User: What surface of the target does this minibinder cover?

Reply: The target is a nucleotidyltransferase domain-containing protein from Eubacteriales, and the binder covers an exposed, largely hydrophobic loop and the acidic residues beside it. The effects discussed come from structure prediction, and real binding could differ.

User: Here are the sequences.

Target: MINWRLKMSLEDVDLEAGILSDLQKLAAKFHLKELIIFGSRADGTASDVSDVDLAVKGYGSPMVRADFEEAVKNLPVLLMFDIVDYDSILVSDVLRKEIDEKGILLYQNTF

Starting binder: MIEEIEKLIEEYKKKHEIYKELGLKEHAIQSANLVKHLNKILKKLKKGEEPEEFLEIQFKKLIEKAEYVFSVAQERLEEELKNN

Co-folded model of the target and the binder:
């Protein structure tokens, strides 16, 4: 286990447990490689109205991306989700580094 | 439509405070987020950059979703109380 991954505890995610479970189920349903939460919900700075910042590795196709993001929008919450395609982010981009270093893994496909 | 939205914003700001005091975390979070969404529609209406009939559709859809969201929050609360 890499030391920085030990900091990626689900207990540190500032999001209701039912919502987390729903997100994990959707990630599995759509066969995503990874679902990662980052930003204020991952670093302890979120308020009740903070957006939920998500990164996805391994959408596989534009159709899967569209369907997954629509399913997330249809969850029974009024929270706003901001979902980025990790694979389309330039390797040198600061956002990719932020996700890698401060993101918390919600779901990982072992396929 | 502006006056109706402003009334709802005031109502759910009050509900947000009441839910927080009662310890009803999900109801409080969703109330705060409903106010956030209503303010966004209100801002668009005041700018006049989008057709009012389109904003009316967005408002109706928001209210329908909010009713569903609060019904789910209520069901979750009732399940917790039944199991305790």

How do they meet?

Reply: The binder's second and third helices flank the target's P76, V77, L78 and L79. The second also lies near the target's E16, D48, V49, D51 and M80. Substitutions always refer to the binder, and each trial is compared with the incumbent, the best design so far.

User: What does the first trial, N33S+K65E+A66V+V72K, do?

Reply: It scores far below the start. S33 loses asparagine's hydrogen bond to the target's D48 backbone and its packing on V49 and L79. E65 cannot donate lysine's hydrogen bonds to the backbone of target K73, L75 and V77. Either loss could matter.

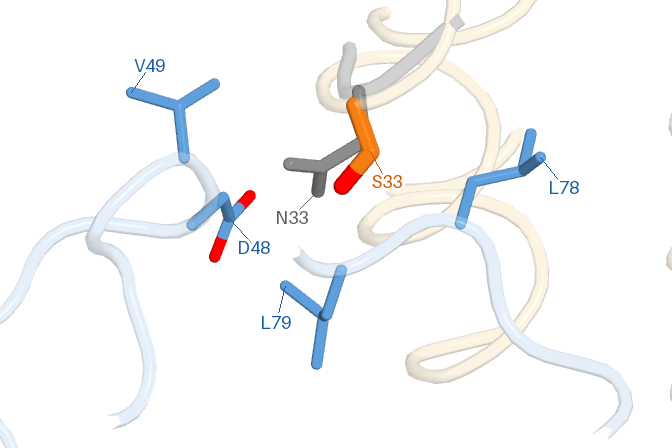
N33S near target D48, V49, L78 and L79, with the old side chain gray, the new one orange and target residues blue. Only one of the repeated predictions is pictured each time, with dashes for its possible hydrogen bonds; the description keeps to bonds found in a majority of the models.

User: And K36V+K40V+K65Y+R76T?

Reply: The predicted loss is large, with no reliable placement of the binder. Valine cannot reproduce K36's salt bridge to target D51, and tyrosine is probably a poor substitute for K65's backbone-bonding amine.

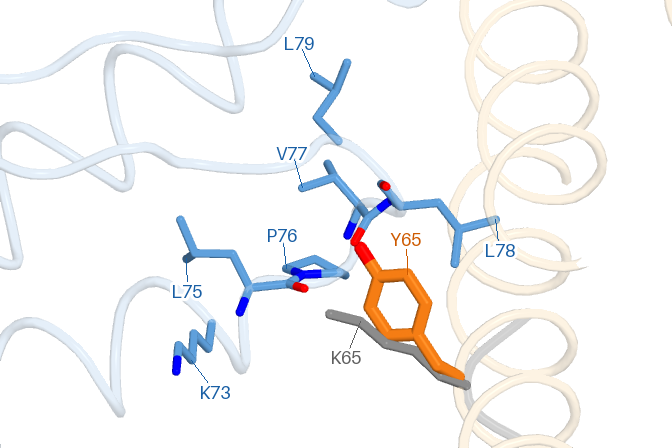
K65Y, overlaid on the earlier pose, near target K73, L75, V77 and L78.

User: What about E26S+I29T?

Reply: Predicted affinity is higher, and this becomes the incumbent. E26 puts a negative charge near the target's E16, whereas S26 rests against it, plausibly relieving repulsion. T29 keeps isoleucine's contact with target L79 but not D48. The pair's contributions cannot be separated.

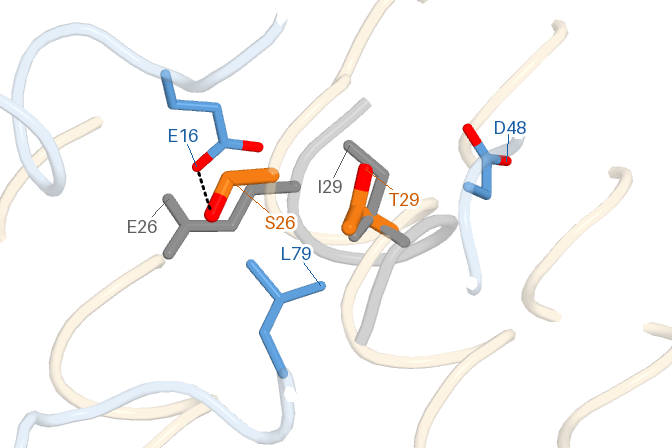
I29T and E26S beside target E16, D48 and L79.

User: How does T29V+N33W+L34Y+V69L fare?

Reply: It scores far below the incumbent, and its docking is uncertain. N33, L34 and V69 all touch the target's L78, so enlarging them together may crowd that leucine.

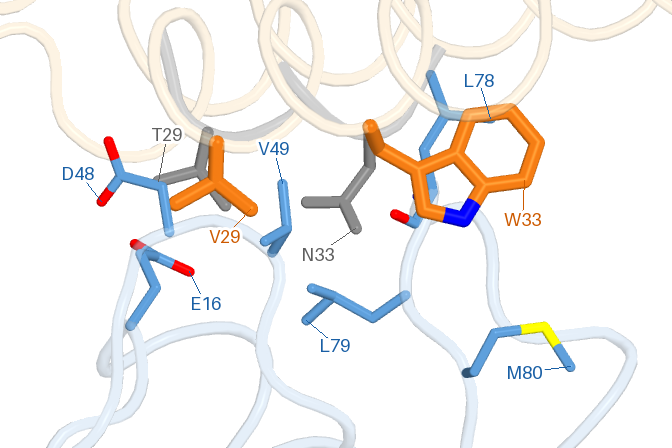
N33W and T29V near target D48, V49, L78 and L79.

User: Next is S26E+N33L+H37K+Q74E.

Reply: This is predicted to diminish binding sharply. E26 again faces the like charge of target E16. K37 touches target L78 but loses histidine's hydrogen bond to its backbone and the packing on M80. L33 gives up the bond to target D48 and adds contact with L79, while position 74 stays off the interface.

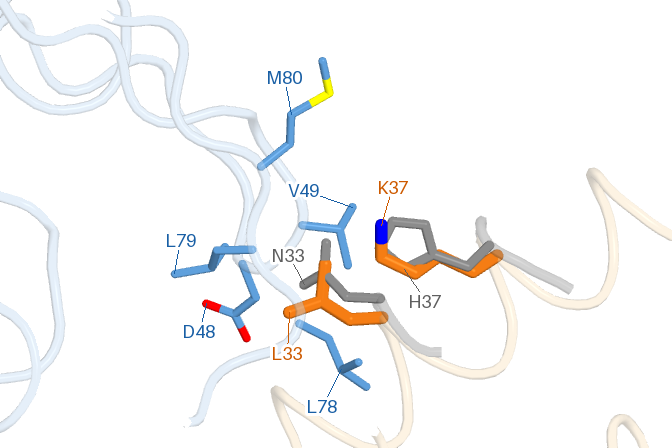
N33L and H37K beside target V49, L78, L79 and M80.

User: What happens with Q30I+L62M+Y68L+R76V?

Reply: Predicted affinity is much lower, and no convincing arrangement emerges. Isoleucine cannot make Q30's hydrogen bond to the target's L78 backbone. Y68's ring on target P76 and R76's salt bridge with target D22 are also removed, leaving several possible causes.

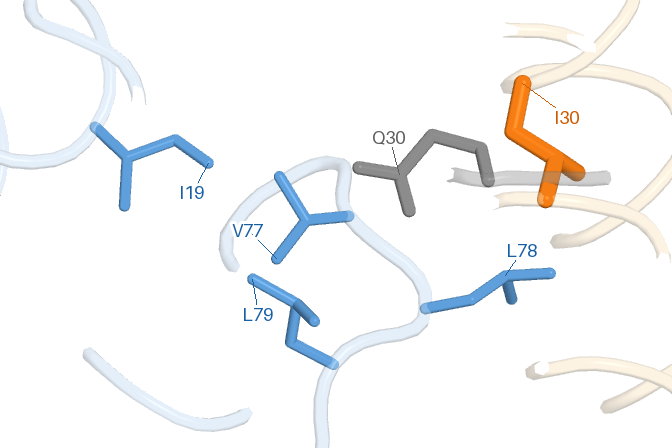
Q30I near target V77, L78 and L79.

User: And K7R+N33L+F54Y+A73R?

Reply: The set is predicted to stabilize the complex and is carried forward. L33 trades asparagine's bond to target D48 for hydrophobic packing across V49, L78 and L79. R73 reaches the target's P76 backbone with a hydrogen bond that alanine cannot make. R7 and Y54 make no lasting contact. Since N33L also appears in a losing trial, its value depends on context or is masked there by the other substitutions.

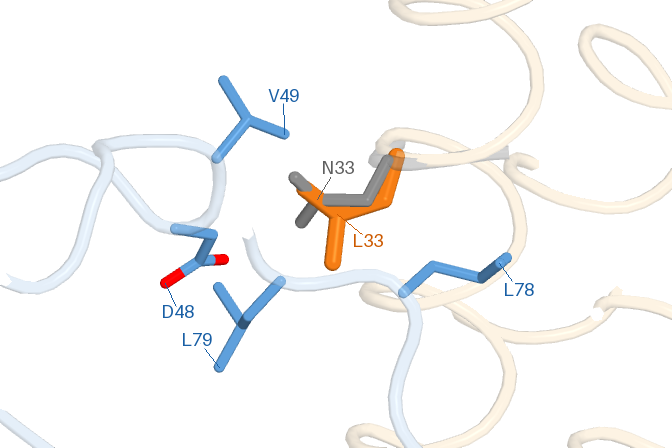
N33L among target D48, V49, L78 and L79.

User: What does A32D+L62F+A66Q+V72I give?

Reply: A large predicted loss, with the binder's position unresolved. D32 brings negative charge near the target's acidic loop around V49. The others add bulk by target L78 and P76, where room may be limited.

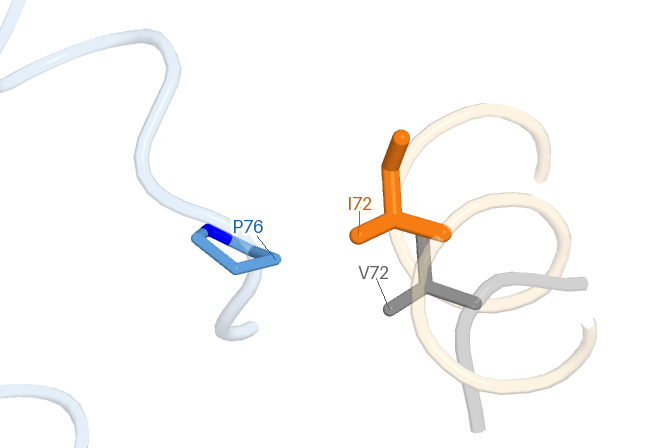
V72I beside target P76.

User: How about K36E+Y68W+R73K+R76K?

Reply: It scores below the incumbent. E36 still touches target V49 but loses the hydrogen bond to its backbone and the salt bridge with D51. K73 drops arginine's bond to target P76, while W68 packs on that proline as tyrosine does. The missing polar contacts are the likeliest explanation.

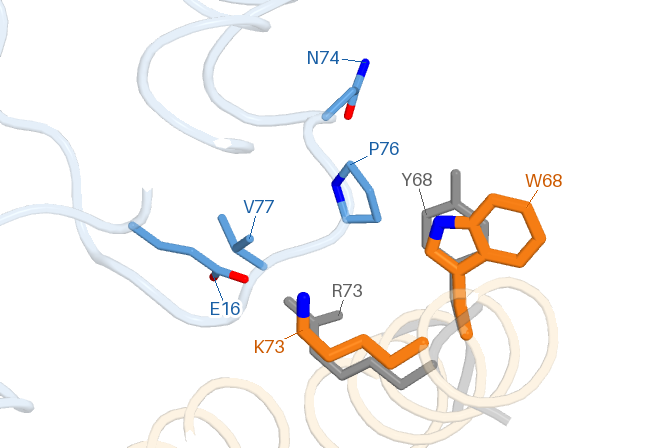
Y68W and R73K near target E16, N74 and P76.

User: And K25E+S26T+T29E+L33D?

Reply: The complex is predicted to be strongly destabilized, with no dependable binding mode. E25 and E29 put acids near the target's D48, and D33 replaces a leucine lying on V49, L78 and L79. Repulsion and the cost of burying a charge could both contribute.

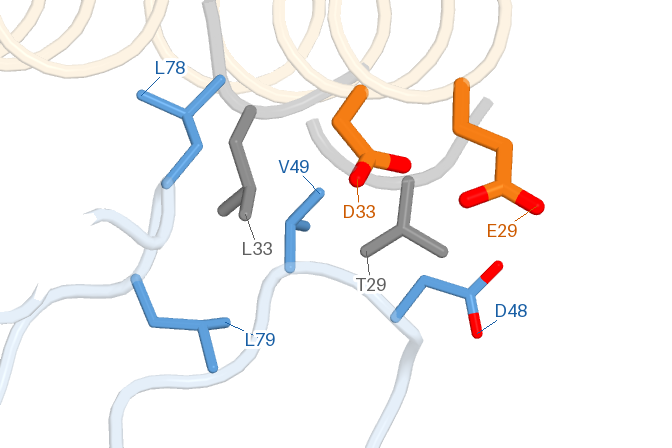
L33D and T29E near target D48, V49, L78 and L79.

User: What comes of S26H+L62I+V69Y+R73M?

Reply: Predicted affinity falls steeply, and the fit is left uncertain. V69 nestles against the target's P76, V77 and L78, where tyrosine may be too large. Methionine also cannot supply R73's hydrogen bond to the target backbone.

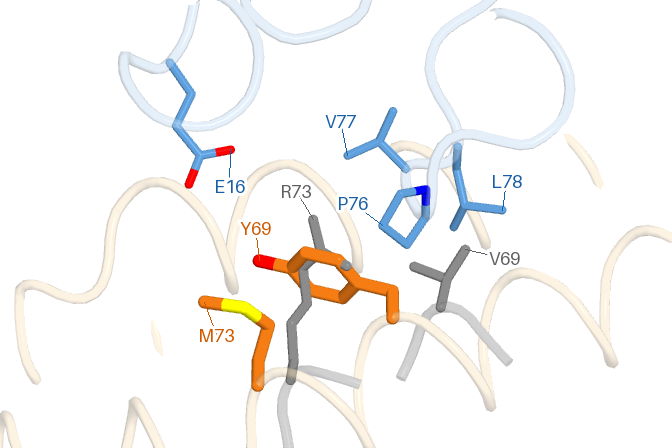
V69Y and R73M near target P76, V77 and L78.

User: Then K25L+S26Q+L33D+A66G?

Reply: This scores far below the incumbent and finds no credible docking. Aspartate again replaces the binder's L33 at a hydrophobic patch. G66 removes the methyl group resting on target L78 and may loosen the helix.

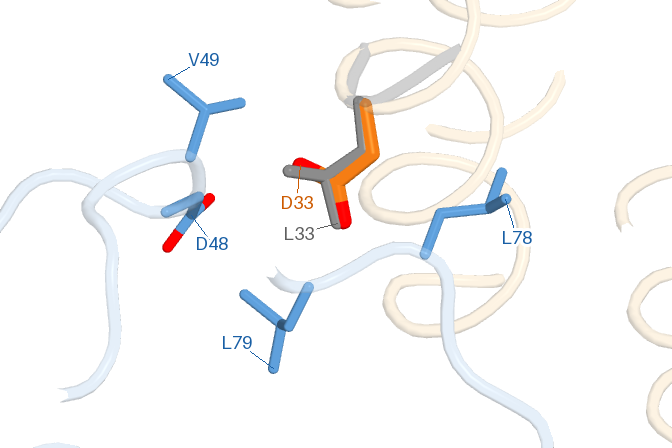
L33D, overlaid on the earlier pose, near target D48, V49, L78 and L79.

User: What about S26R+L33F?

Reply: It brings a large predicted loss. R26 replaces serine's hydrogen bond to target E16 with a salt bridge, and F33 extends leucine's packing to target M80. However, the binder's T29 leaves target D48 and its R73 loses the bond to target P76. The larger side chains may shift the binder, so added contacts need not mean a better fit.

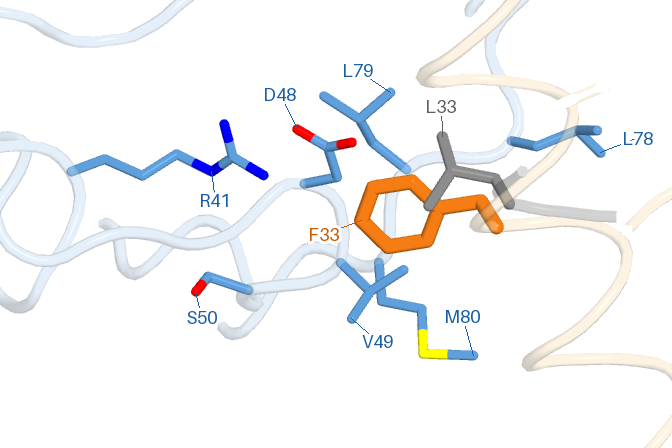
L33F among target V49, L78, L79 and M80.

User: And T29Y+L33M?

Reply: Binding is predicted to diminish greatly, and the binder has no trustworthy placement. Tyrosine may not fit where T29 meets the target's D48, and flexible methionine may fill L33's space less well. The contacts cannot settle which matters.

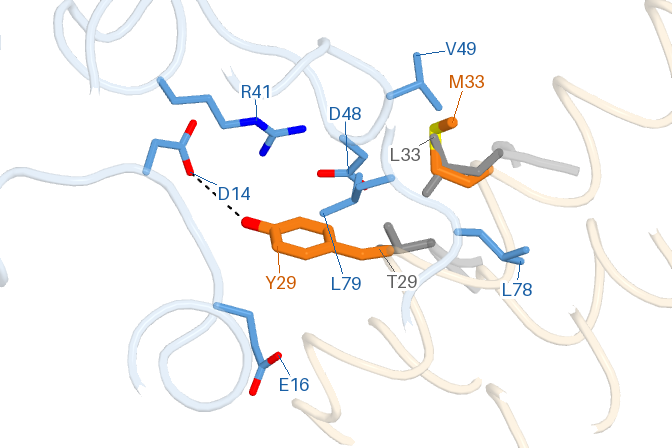
L33M and T29Y near target D48, V49, L78 and L79.

User: How does R7K+S26E+Q30N+R73A compare?

Reply: Its predicted affinity is much lower. N30 only grazes the target's L78, apparently too short for glutamine's backbone hydrogen bond and packing on V77. E26 and A73 also give up the bonds to target E16 and P76, respectively.

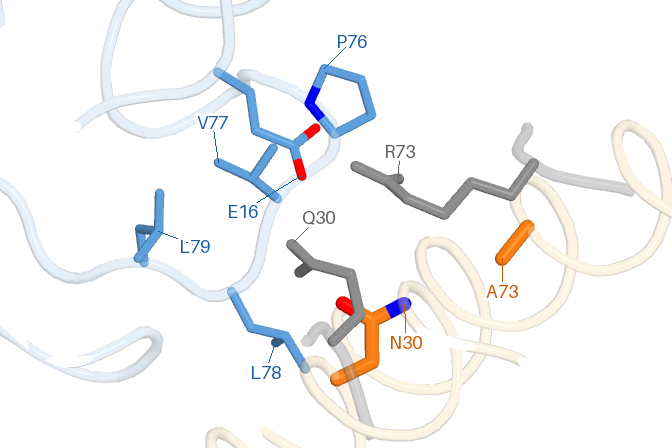
Q30N and R73A near target E16, P76, V77 and L78.

User: What does L34K+K36E+L62Q+R76N do?

Reply: It is predicted to destabilize the complex severely, leaving its geometry in doubt. E36 puts an acid where lysine pairs with the target's D51. K34 and Q62 replace leucines at the fringe of target L78, perhaps weakening the binder's own core too.

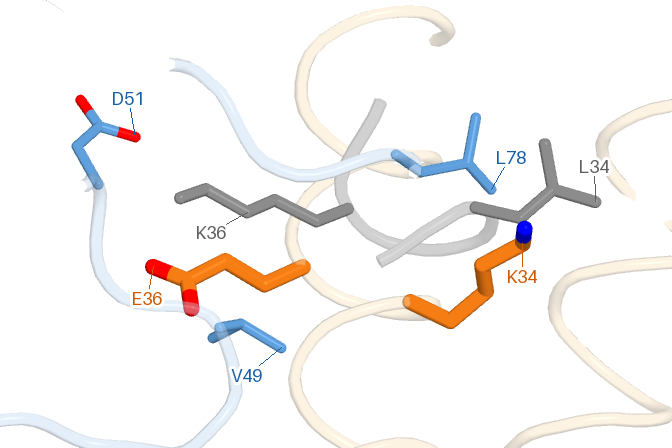
L34K and K36E, overlaid on the earlier pose, near target V49, D51 and L78.

User: Next, Q30F+A66M?

Reply: The pair scores far below the incumbent. F30 touches the target's L78 but lacks glutamine's bond to its backbone. M66 loses alanine's contact with that leucine, as does the binder's V69, and R73's bond to target P76 disappears. Extra bulk may be prying the surfaces apart.

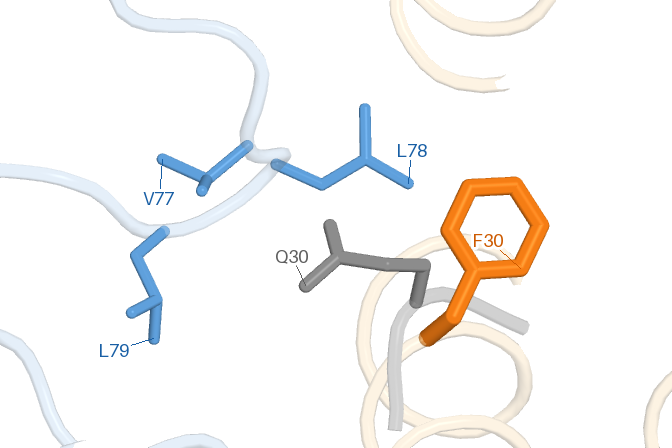
Q30F beside target V77, L78 and L79.

User: And Q30R+L62M?

Reply: The predicted loss is large. R30 lies against the target's L78 without glutamine's backbone bond or V77 contact, and the binder's S26 and V72 lose hold of target E16 and P76. Because L62 only brushes the target, Q30R is the likelier cause, though it is not isolated.

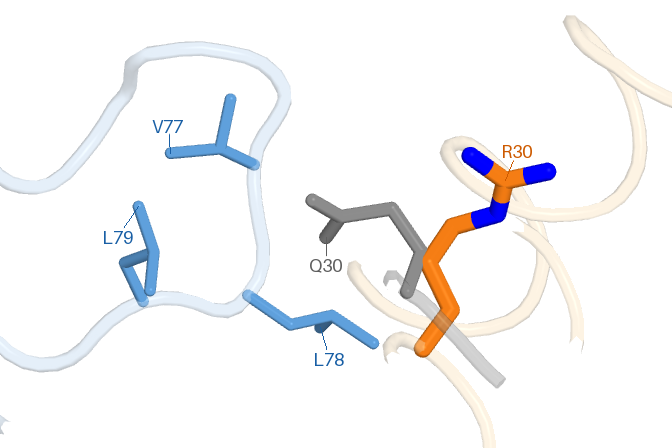
Q30R beside target V77, L78 and L79.

User: What about R7K+L33T+E53K+Y68W?

Reply: Predicted affinity is lower. T33 keeps contact with target L78 and L79 but not V49, and the binder's K65 loses its bond to the target's L75 backbone. These losses seem to outweigh W68's added packing on target N74 and L75 and new salt bridges to target E16 and D22.

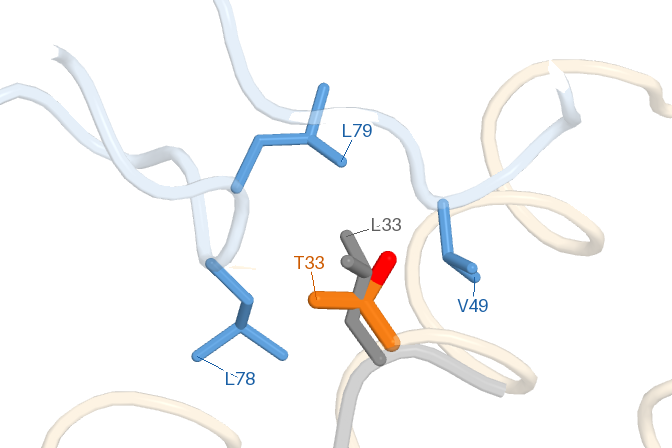
L33T near target V49, L78 and L79.

User: Which design is best overall?

Reply: The one carrying K7R+E26S+I29T+N33L+F54Y+A73R scores far above the start and has a confidently predicted interface.

Final binder: MIEEIERLIEEYKKKHEIYKELGLKSHATQSALLVKHLNKILKKLKKGEEPEEYLEIQFKKLIEKAEYVFSVRQERLEEELKNN

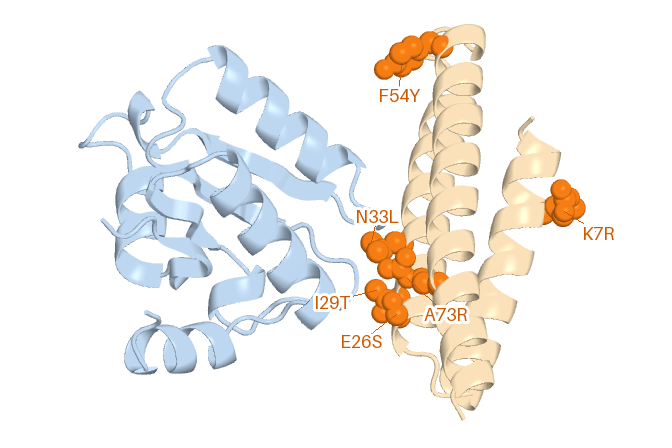
The final complex, with the target pale blue, the binder pale orange and side chains that differ from the start as orange spheres.

User: So what does this target want from a binder?

Reply: The predictions favor hydrogen bonds to the loop's exposed backbone, surrounded by snug hydrophobic packing. The binder's Q30 and H37 bond to the backbone of target L78, its K65 to that of target K73, L75 and V77, and its R73 to that of target P76. Leucine at binder position 33 spans target V49, L78 and L79. The binder's compact A66 and V69 fit against target L78, while its Y68 and V72 cover target P76.

Along the acidic edge, they favor the binder's small, neutral S26 and T29 beside target E16 and D48, and its positive K36 opposite target D51. They disfavor acids at these positions or at 33, extra bulk around target L78, and replacing the side chains that bond to the backbone. Every trial combines substitutions, so each preference remains an inference.